Antibody variants against phytochrome C

The target is a fragment of Arabidopsis phytochrome C (UniProt P14714): YLRHEVKDPEKAISFLQDLLHSSGLSEDQKRLLRTSVLCREQLAKVISDSDIEGIEEGYVELDCSEFGLQESLEAVVKQVMELSIERKVQISCDYPQEVSSMRLYGDNLRLQQILSETLLSSIRFTPALRGLCVSFKVIARIEAIGKRMKRVELEFRIIHPAPGLPEDLVREMFQPLRKGTSREGLGLHITQKLVKLMERGTLRYLRESEMSAFVILTEFPLI

The starting antibody Fv, numbered sequentially along each chain, is: VH: QVQLVQSGAEVKKPGASVKVSCKASGYTFYVYGIHWVRQAPGQGLEWMGEISPYSGNTNYAQKVQGRVTMTADTSTSTAYMDLRSLRSDDTAVYYCARSDYYRGMDVWGQGTTVTVSS VL: DIVMTQTPLSLSVTPGQPASISCKSSQSLLVLEGNTYLYWYLQKPGQPPQLLIYEVSNRFSGVPDRFSGSGSGTDFTLKISRVEAEDVGIYYCMQGTHWPFTFGQGTKVEIK

Predicted structure:
């Protein structure tokens, strides 16, 4: 069902992006356009992943390439901006300075999909009150392996005001899919499975008295 | 302060029904699950079932399947357990408890004594 | 249904001495998803149960550090390093890994 609902808008967006690319853009505009193309490509992957069986059984292969981490995080924030504005929920980003120069080897679009879904859920389950904030924090720990190999452990924290997700959605995220799983639960469950496919990938959902958070760990080769 | 307050003690005859209420305060009601656990006199704890106030989904222990209905009213932050066709072995203290996915049943009501006698 | 077996069923302890309660499940509680939902509850005289330990070894907020939980698979243990008068009551293990959720029979802890 997602496949049928979004295909024609994808084609329209792709056409407009091609027109912009050929129009003699500044370097800042080219960077924004590259980010927009990555967002569209992520949407196309979500449509193709409507095959839930492959994801549930873990048969999906990661499509690894070199990518810039800052561009990926910008794409993620841009992908959720419409809902952020609609719900009047601000997004506060907290990245270490090293993020701007990090180039990683991994599946960029799946990383964006994971981060976008957890951000969307955090915004969706933040009360619609003026001035509430979702915090998107990145913690990076670089390890050298041998003479020329470096890896980075990334910790993504997506923090939103208490109380956070209903218990039912937390259960749907982690337990096997069942008949009657909600749309929100399905998206979170797919996200959890994708995190498990990532190198050293873990996902937890923390619930505390004043805030709740997704905590996502993964590791990438650093180029 | 997070609190669950249950309805008062009940005395019933065999074949009757009982409806126990559990009113929540101090937290956002629909976010947590509600479980029901009973304890017969001098006996251990027995899990009866659960309801998600968010979705309305329920799961019941097989021993009480068909005789129990669990409901939740988010407008009053109150959960209910309706046990029908009462038998003398249903005599117990009935507890409600809220639940979190990781911490389990972290806050319990004070208990409601239900006595079934002829 | 998973049967949870506690030993001993009754325990008399001199104040300040350690106590240990065993809980054994009829089926492994280790699931491929990684988490083991094994809990310990204390029911003090005249009170509802209260949560002590969740996920095998995590102390709930406000629980003193003299309580510790351990174990895996089918075998689980609650330890009290120094029993105090306020620790009197009935201790229950519970599993929340497999449907339906089930409790052990309880272990009554008393002070000599």
């Amino acid at each position: 069902y997602l496949r049928h609902e979004v295909k024609d808008p994808e084609k329209a967006i792709s056409f407009l992006q091609d027109l912009l690319h050929s129009s003699g853009l500044s370097e800042d505009q080219k960077r924004l356009l590259r980010t927009s193309v990555l967002c569209r490509e992520q949407l196309a992957k979500v449509i193709s992943d409507s095959d839930i069986e492959g994801i549930e059984e873990g048969y999906v292969e990661l499509d690894c390439s070199e990518f810039g981490l800052q561009e990926s995080l910008e794409a993620v924030v841009k992908q959720v901006m419409e809902l952020s504005i609609e719900r009047k929920v601000q997004i506060s980003c907290d990245y270490p300075q090293e993020v701007s120069s990090m180039r990683l080897y991994g599946d960029n679009l799946r990383l964006q999909q994971i981060l976008s879904e957890t951000l969307l859920s955090s915004i969706r389950f933040t009360p619609a009150l003026r001035g509430l904030c979702v915090s998107f924090k990145v913690i990076a720990r670089i390890e050298a392996i041998g003479k020329r190999m470096k890896r980075v452990e990334l910790e993504f924290r997506i923090i939103h005001p208490a109380p956070g997700l209903p218990e039912d959605l937390v259960r749907e995220m982690f337990q096997p899919l069942r008949k009657g799983t909600s749309r929100e639960g399905l998206g979170l469950h797919i996200t959890q499975k994708l995190v498990k496919l990532m190198e050293r990938g873990t996902l937890r959902y923390l619930r505390e008295s004043e805030m709740s958070a997704f905590v996502i760990l993964t590791e990438f080769p650093l180029i | 302060q997070v609190q669950l307050v249950q309805s008062g003690a009940e005395v019933k005859k065999p074949g009757a029904s009982v409806k126990v209420s559990c009113k929540a305060s101090g937290y956002t009601f629909y976010v947590y699950g509600i479980h029901w656990v009973r304890q017969a006199p001098g006996q251990g704890l027995e899990w009866m079932g659960e309801i998600s106030p968010y979705s309305g989904n329920t799961n019941y222990a097989q021993k009480v399947q068909g005789r129990v209905t669990m409901t939740a009213d988010t407008s009053t932050s109150t959960a209910y357990m309706d046990l029908r066709s009462l038998r003398s072995d249903d005599t117990a203290v009935y507890y409600c408890a809220r639940s979190d996915y990781y911490r389990g049943m972290d806050v319990w009501g004070q208990g409601t004594t239900v006595t079934v006698s002829s | 249904d998973i049967v949870m077996t506690q030993t001993p069923l009754s325990l008399s302890v001199t104040p300040g001495q350690p106590a240990s309660i065993s809980c054994k499940s009829s089926q492994s509680l280790l699931v491929l998803e990684g988490n083991t939902y094994l809990y310990w509850y204390l029911q003090k005289p005249g009170q509802p149960p209260q949560l002590l330990i969740y996920e095998v070894s995590n102390r709930f907020s406000g629980v003193p550090d003299r309580f510790s939980g351990s174990g895996s698979g089918t075998d689980f243990t609650l330890k009290i390093s120094r029993v105090e008068a306020e620790d009197v009551g009935i201790y229950y293990c519970m599993q929340g890994t497999h449907w339906p959720f089930t409790f052990g029979q309880g272990t009554k802890v008393e002070i000599k």

Every structure and binding effect described here is computed, not measured.

The first step is heavy-chain V31E, in CDR-H1. The valine rests against target P163 and P166, and its backbone hydrogen-bonds to that of target E167. Predicted affinity is about unchanged, so the starting design remains the running best. The glutamate forms a salt bridge with target R207 and a hydrogen bond to the backbone of target G164, but heavy-chain Y32 and R103 lose their own contacts with R207. The gains and losses probably cancel.

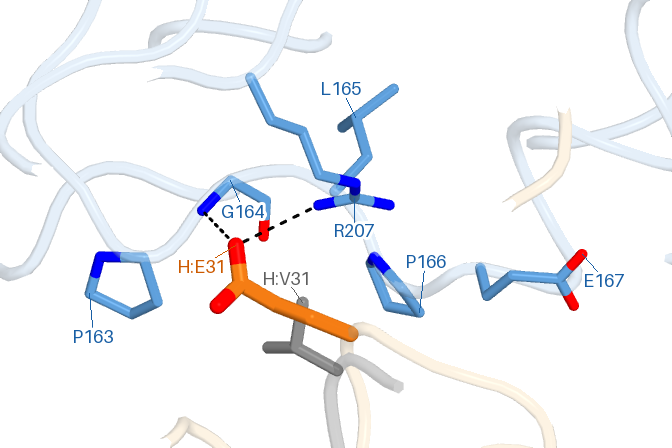
Heavy-chain V31E, with the old side chain in gray, the new one in orange, and target residues including P163, G164, E167 and R207 in blue. These views use one predicted model apiece and draw its polar contacts as dashes; the text goes by what most predictions agree on, which may be fewer bonds.

Heavy-chain Y54M replaces a CDR-H2 tyrosine that lies against target F125, P166 and L169. Predicted affinity falls sharply, and the tyrosine stays. The variant cannot be placed reliably on the target, so its contacts are unknown. A broad, rigid ring likely covers this hydrophobic patch in a way that a flexible methionine cannot.

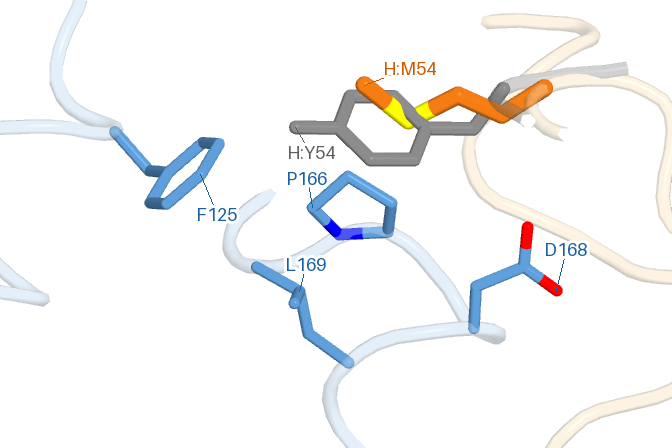
Heavy-chain Y54M beside target F125, P166, D168 and L169.

Light-chain F101W changes a CDR-L3 residue that has no consistent contact with the target. The variant is a better predicted binder and becomes the running best. The tryptophan makes no steady contact either, but light-chain N35 gains a hydrogen bond to target R204. The effect is presumably indirect, perhaps because the larger ring adjusts how the neighboring loops sit.

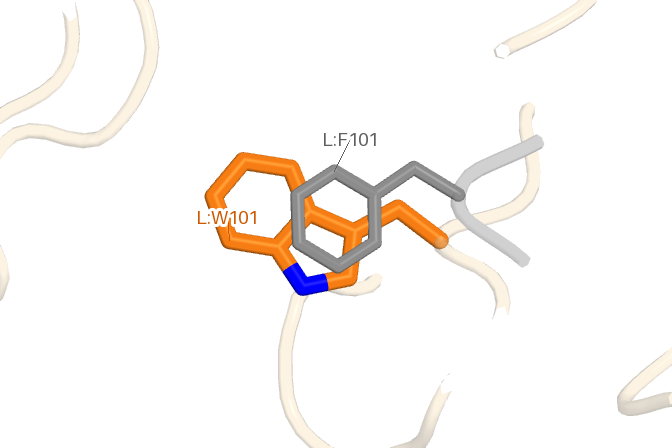
Light-chain F101W, with no target residue near enough to be drawn.

Heavy-chain Y30N, in CDR-H1, replaces a tyrosine that leans on target P166. Predicted affinity hardly moves, and the replacement is not kept. The asparagine only grazes the proline. Elsewhere, heavy-chain Y101 gains packing against target E167, while heavy-chain Y102 loses its hold on target Y205. The ring at position 30 appears to contribute little.

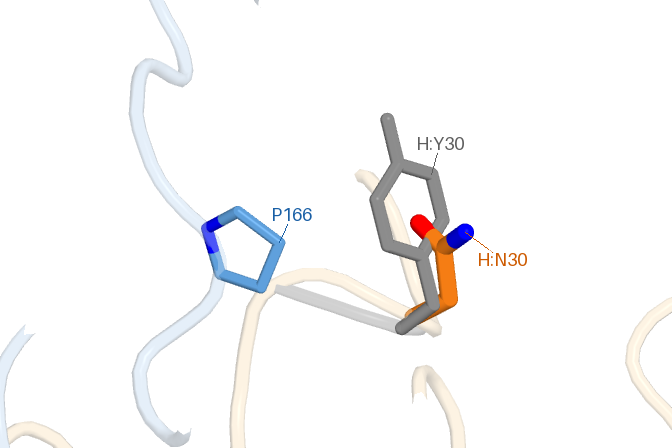
Heavy-chain Y30N and target P166.

The next step, heavy-chain Y30S, exchanges the same tyrosine over target P166 for a still smaller polar residue. The result is a comparable predicted binder, leaving the running best as it is. Serine scarcely reaches the proline, while heavy-chain V31 picks up contact with target L165 and P166, which may make up for any packing lost.

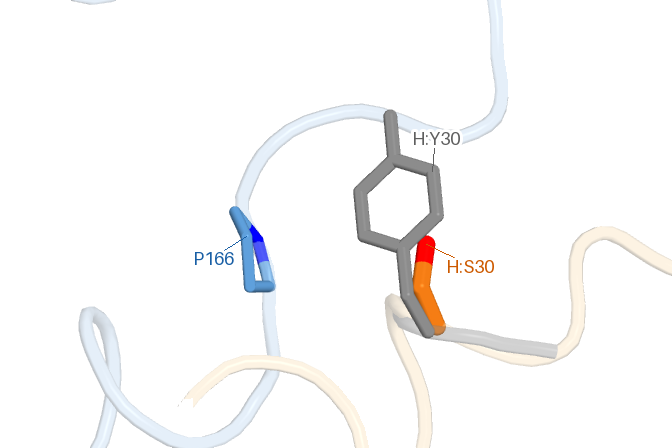
Heavy-chain Y30S next to target P166.

Heavy-chain Y101A shortens a CDR-H3 tyrosine that packs against target V170, R171, F174 and Q175 and hydrogen-bonds through its backbone to target E167. The replacement is predicted to weaken binding greatly and is dropped. No dependable bound structure emerges. The tyrosine is probably an anchor, spanning a stretch of the target's helical surface that a methyl group cannot cover.

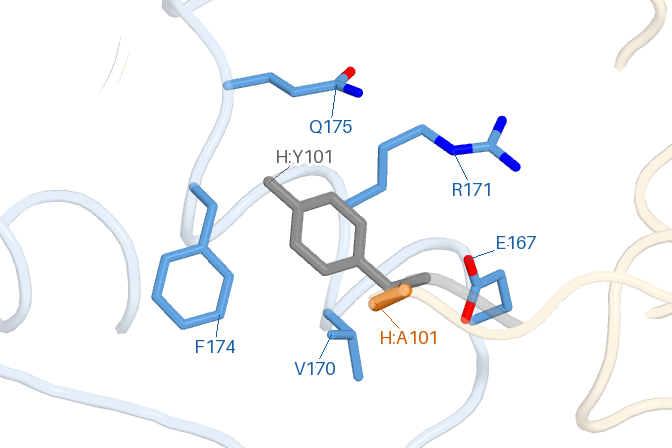
Heavy-chain Y101A among target E167, V170, R171, F174 and Q175.

Heavy-chain Y30T puts threonine in place of the tyrosine that touches target P166. Predicted affinity rises slightly, and this replacement joins light-chain F101W in the running best. The threonine makes only marginal contact with the proline, and the hydrogen bond from light-chain N35 to target R204 disappears. The contacts do not explain the small gain.

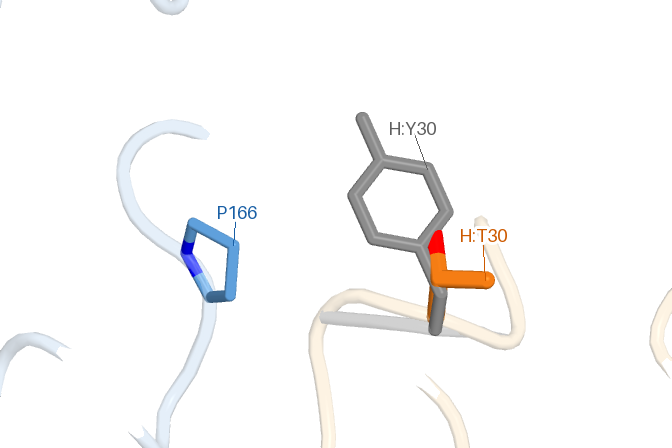
Heavy-chain Y30T, shown with target P166.

Heavy-chain E50A, in CDR-H2, replaces a glutamate that forms a salt bridge with target R171. Predicted affinity decreases, so the alanine is not carried forward. It has no stable contact with the target. Heavy-chain Y54 gains packing against target L169, but heavy-chain Y32 and Y102 lose contacts with the target strand bearing R204, Y205 and R207. Alanine removes bulk as well as charge, and the space it leaves may let the surrounding loops shift.

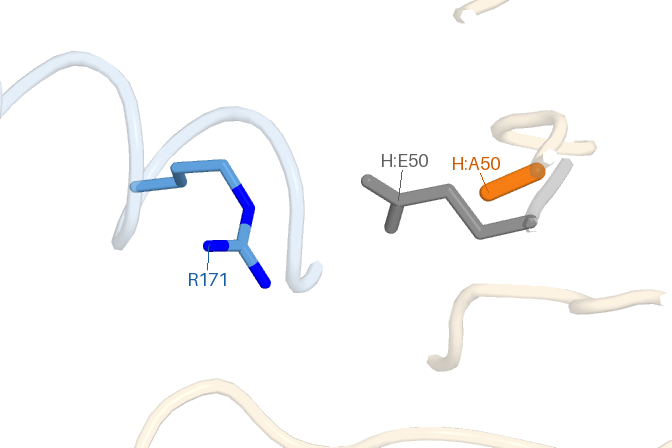
Heavy-chain E50A and target R171.

Heavy-chain E50M trades the same partner of target R171 for an uncharged side chain of similar length. Predicted affinity holds about level, and the running best is unchanged. Methionine makes no lasting target contact. Heavy-chain Y54 gains packing against target D168 and L169, while links to target E208 and K196 are lost elsewhere. Set beside alanine, this suggests that the salt bridge to R171 is dispensable as long as the space is filled.

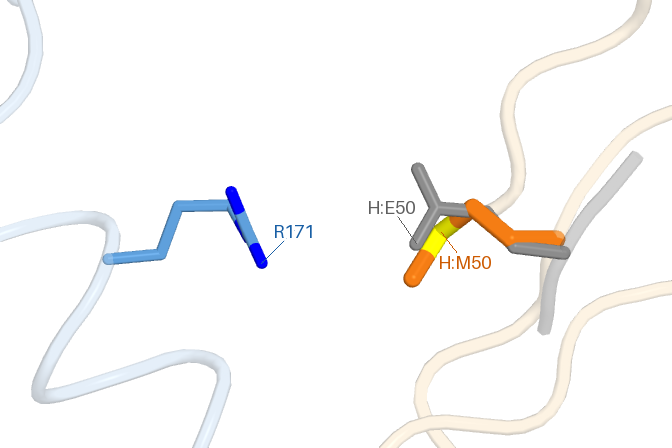
Heavy-chain E50M, shown with target R171.

Heavy-chain S55E alters a CDR-H2 serine that hydrogen-bonds to target D168. This variant is a far poorer predicted binder and is set aside. Its position on the target is too uncertain to interpret. A likely cause is that glutamate removes a small hydrogen-bond donor and puts a larger, negative group beside the negative aspartate.

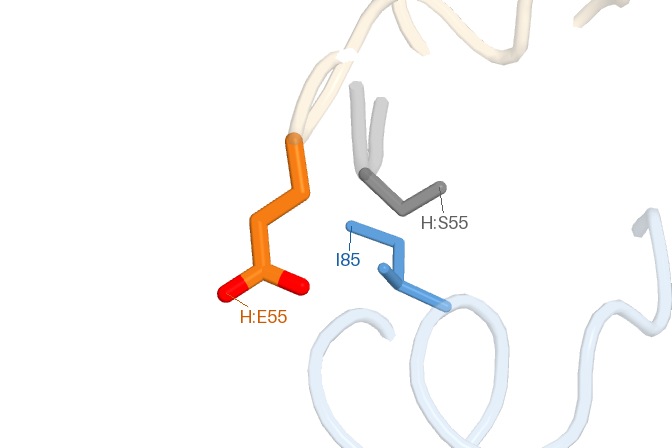
Heavy-chain S55E, with the previous binder overlaid on the new pose and target I85 drawn.

Heavy-chain E50W puts a large aromatic residue in place of the glutamate paired with target R171. Predicted affinity increases greatly, making this variant the running best. The tryptophan hydrogen-bonds to target E167 and packs against target D168. Around it, the backbone of heavy-chain G33 gains a hydrogen bond to E167, heavy-chain N57 gains one to D168, and heavy-chain Y54 meets target L169. Tryptophan probably fills the space while offering these acidic residues a ring NH donor, which neither alanine nor methionine has. Removing the negative charge cannot be the whole explanation, since those replacements remove it too.

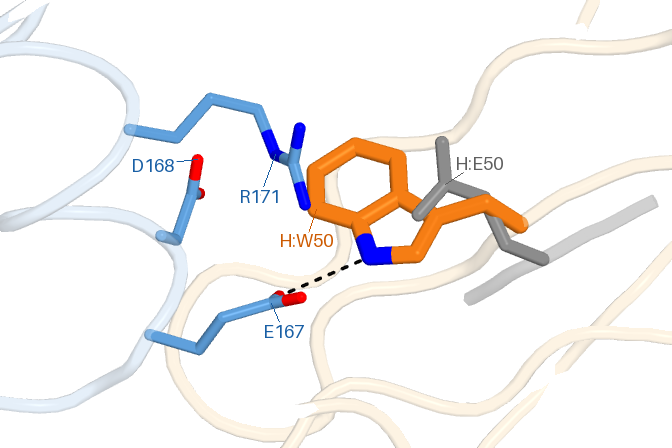
Heavy-chain E50W with target E167, D168 and R171.

Heavy-chain Y32D replaces a CDR-H1 tyrosine that lies against target R207. Predicted affinity falls steeply, and the tyrosine is retained. The aspartate does form a salt bridge with R207, but the hydrogen bonds from heavy-chain G33 and N57 to target E167 and D168 vanish, as does the packing of heavy-chain Y102 against target R204. The ring may support the wider interface, and an added negative charge near E167 may be unfavorable.

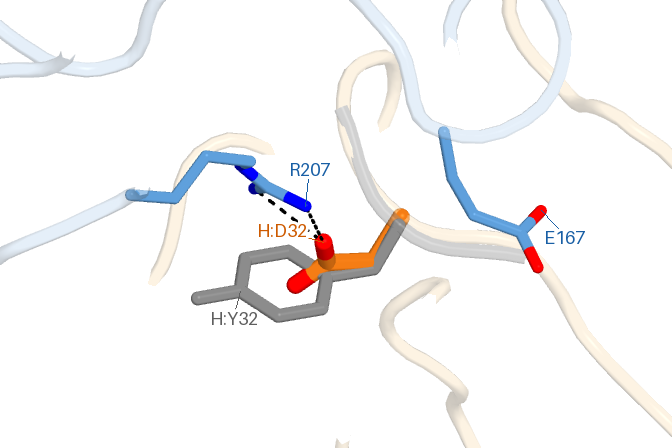
Heavy-chain Y32D near target E167 and R207.

Heavy-chain N57H changes the CDR-H2 asparagine that hydrogen-bonds to target D168. It is predicted to leave binding much the same and is not adopted. Histidine preserves that bond and adds one to the backbone of target G180, while heavy-chain G33 loses its bond to target E167. Either side chain seems an adequate partner for D168.

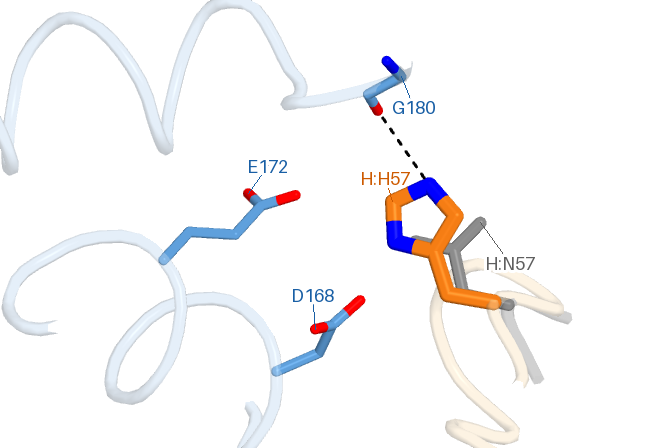
Heavy-chain N57H with target D168, E172 and G180.

Light-chain E33V, in CDR-L1, replaces a glutamate that rests on target F174 and hydrogen-bonds through its backbone to target K196. The replacement is predicted to weaken binding, so the glutamate stays. Valine packs against K196 but keeps neither original interaction, and heavy-chain Y101 loses a hydrogen bond to target Q175. The longer glutamate probably reaches F174 more easily, and its charge may suit the nearby lysine.

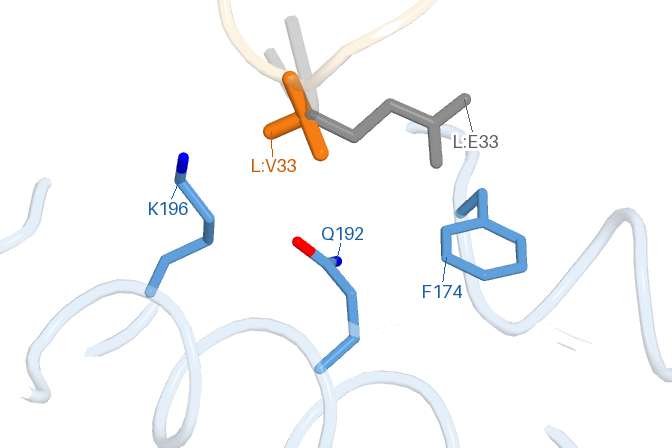
Light-chain E33V beside target F174, Q192 and K196.

The best design overall carries light-chain F101W with heavy-chain Y30T and E50W, and is a far better predicted binder than the start. Its sequence is: VH: QVQLVQSGAEVKKPGASVKVSCKASGYTFTVYGIHWVRQAPGQGLEWMGWISPYSGNTNYAQKVQGRVTMTADTSTSTAYMDLRSLRSDDTAVYYCARSDYYRGMDVWGQGTTVTVSS VL: DIVMTQTPLSLSVTPGQPASISCKSSQSLLVLEGNTYLYWYLQKPGQPPQLLIYEVSNRFSGVPDRFSGSGSGTDFTLKISRVEAEDVGIYYCMQGTHWPWTFGQGTKVEIK

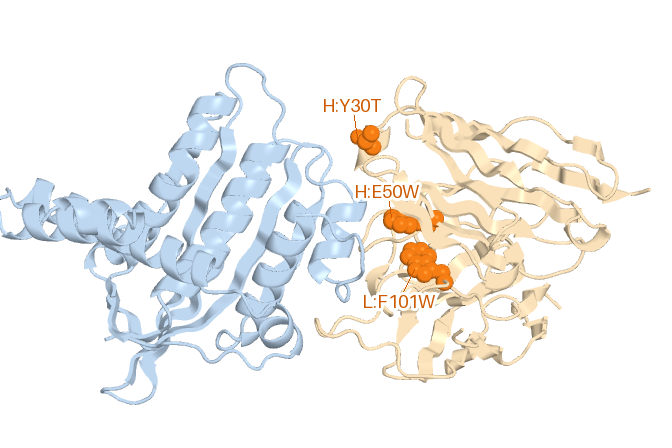
The whole final complex, with the target in pale blue, the binder in pale orange and the side chains that differ from the start as orange spheres.

Against this target, the predictions favor aromatic side chains at the core of the interface: heavy-chain Y54 on target F125, P166 and L169, heavy-chain Y101 on target V170, R171 and F174, and heavy-chain Y32 on target R207. They also favor neutral hydrogen-bond donors around target E167 and D168, above all tryptophan at heavy-chain 50, along with serine at 55 and asparagine or histidine at 57. In the light chain, glutamate is preferred to valine at 33, and tryptophan to phenylalanine at 101, despite that position's lack of steady target contact. Heavy-chain 30 tolerates small polar residues, with a slight edge for threonine.

The predictions argue against stripping the core rings, shrinking heavy-chain 50 to alanine, or adding negative charge near target E167 and D168. A new salt bridge to target R207 brings no predicted gain in either place it is tried, so any added contact is best weighed against those it displaces.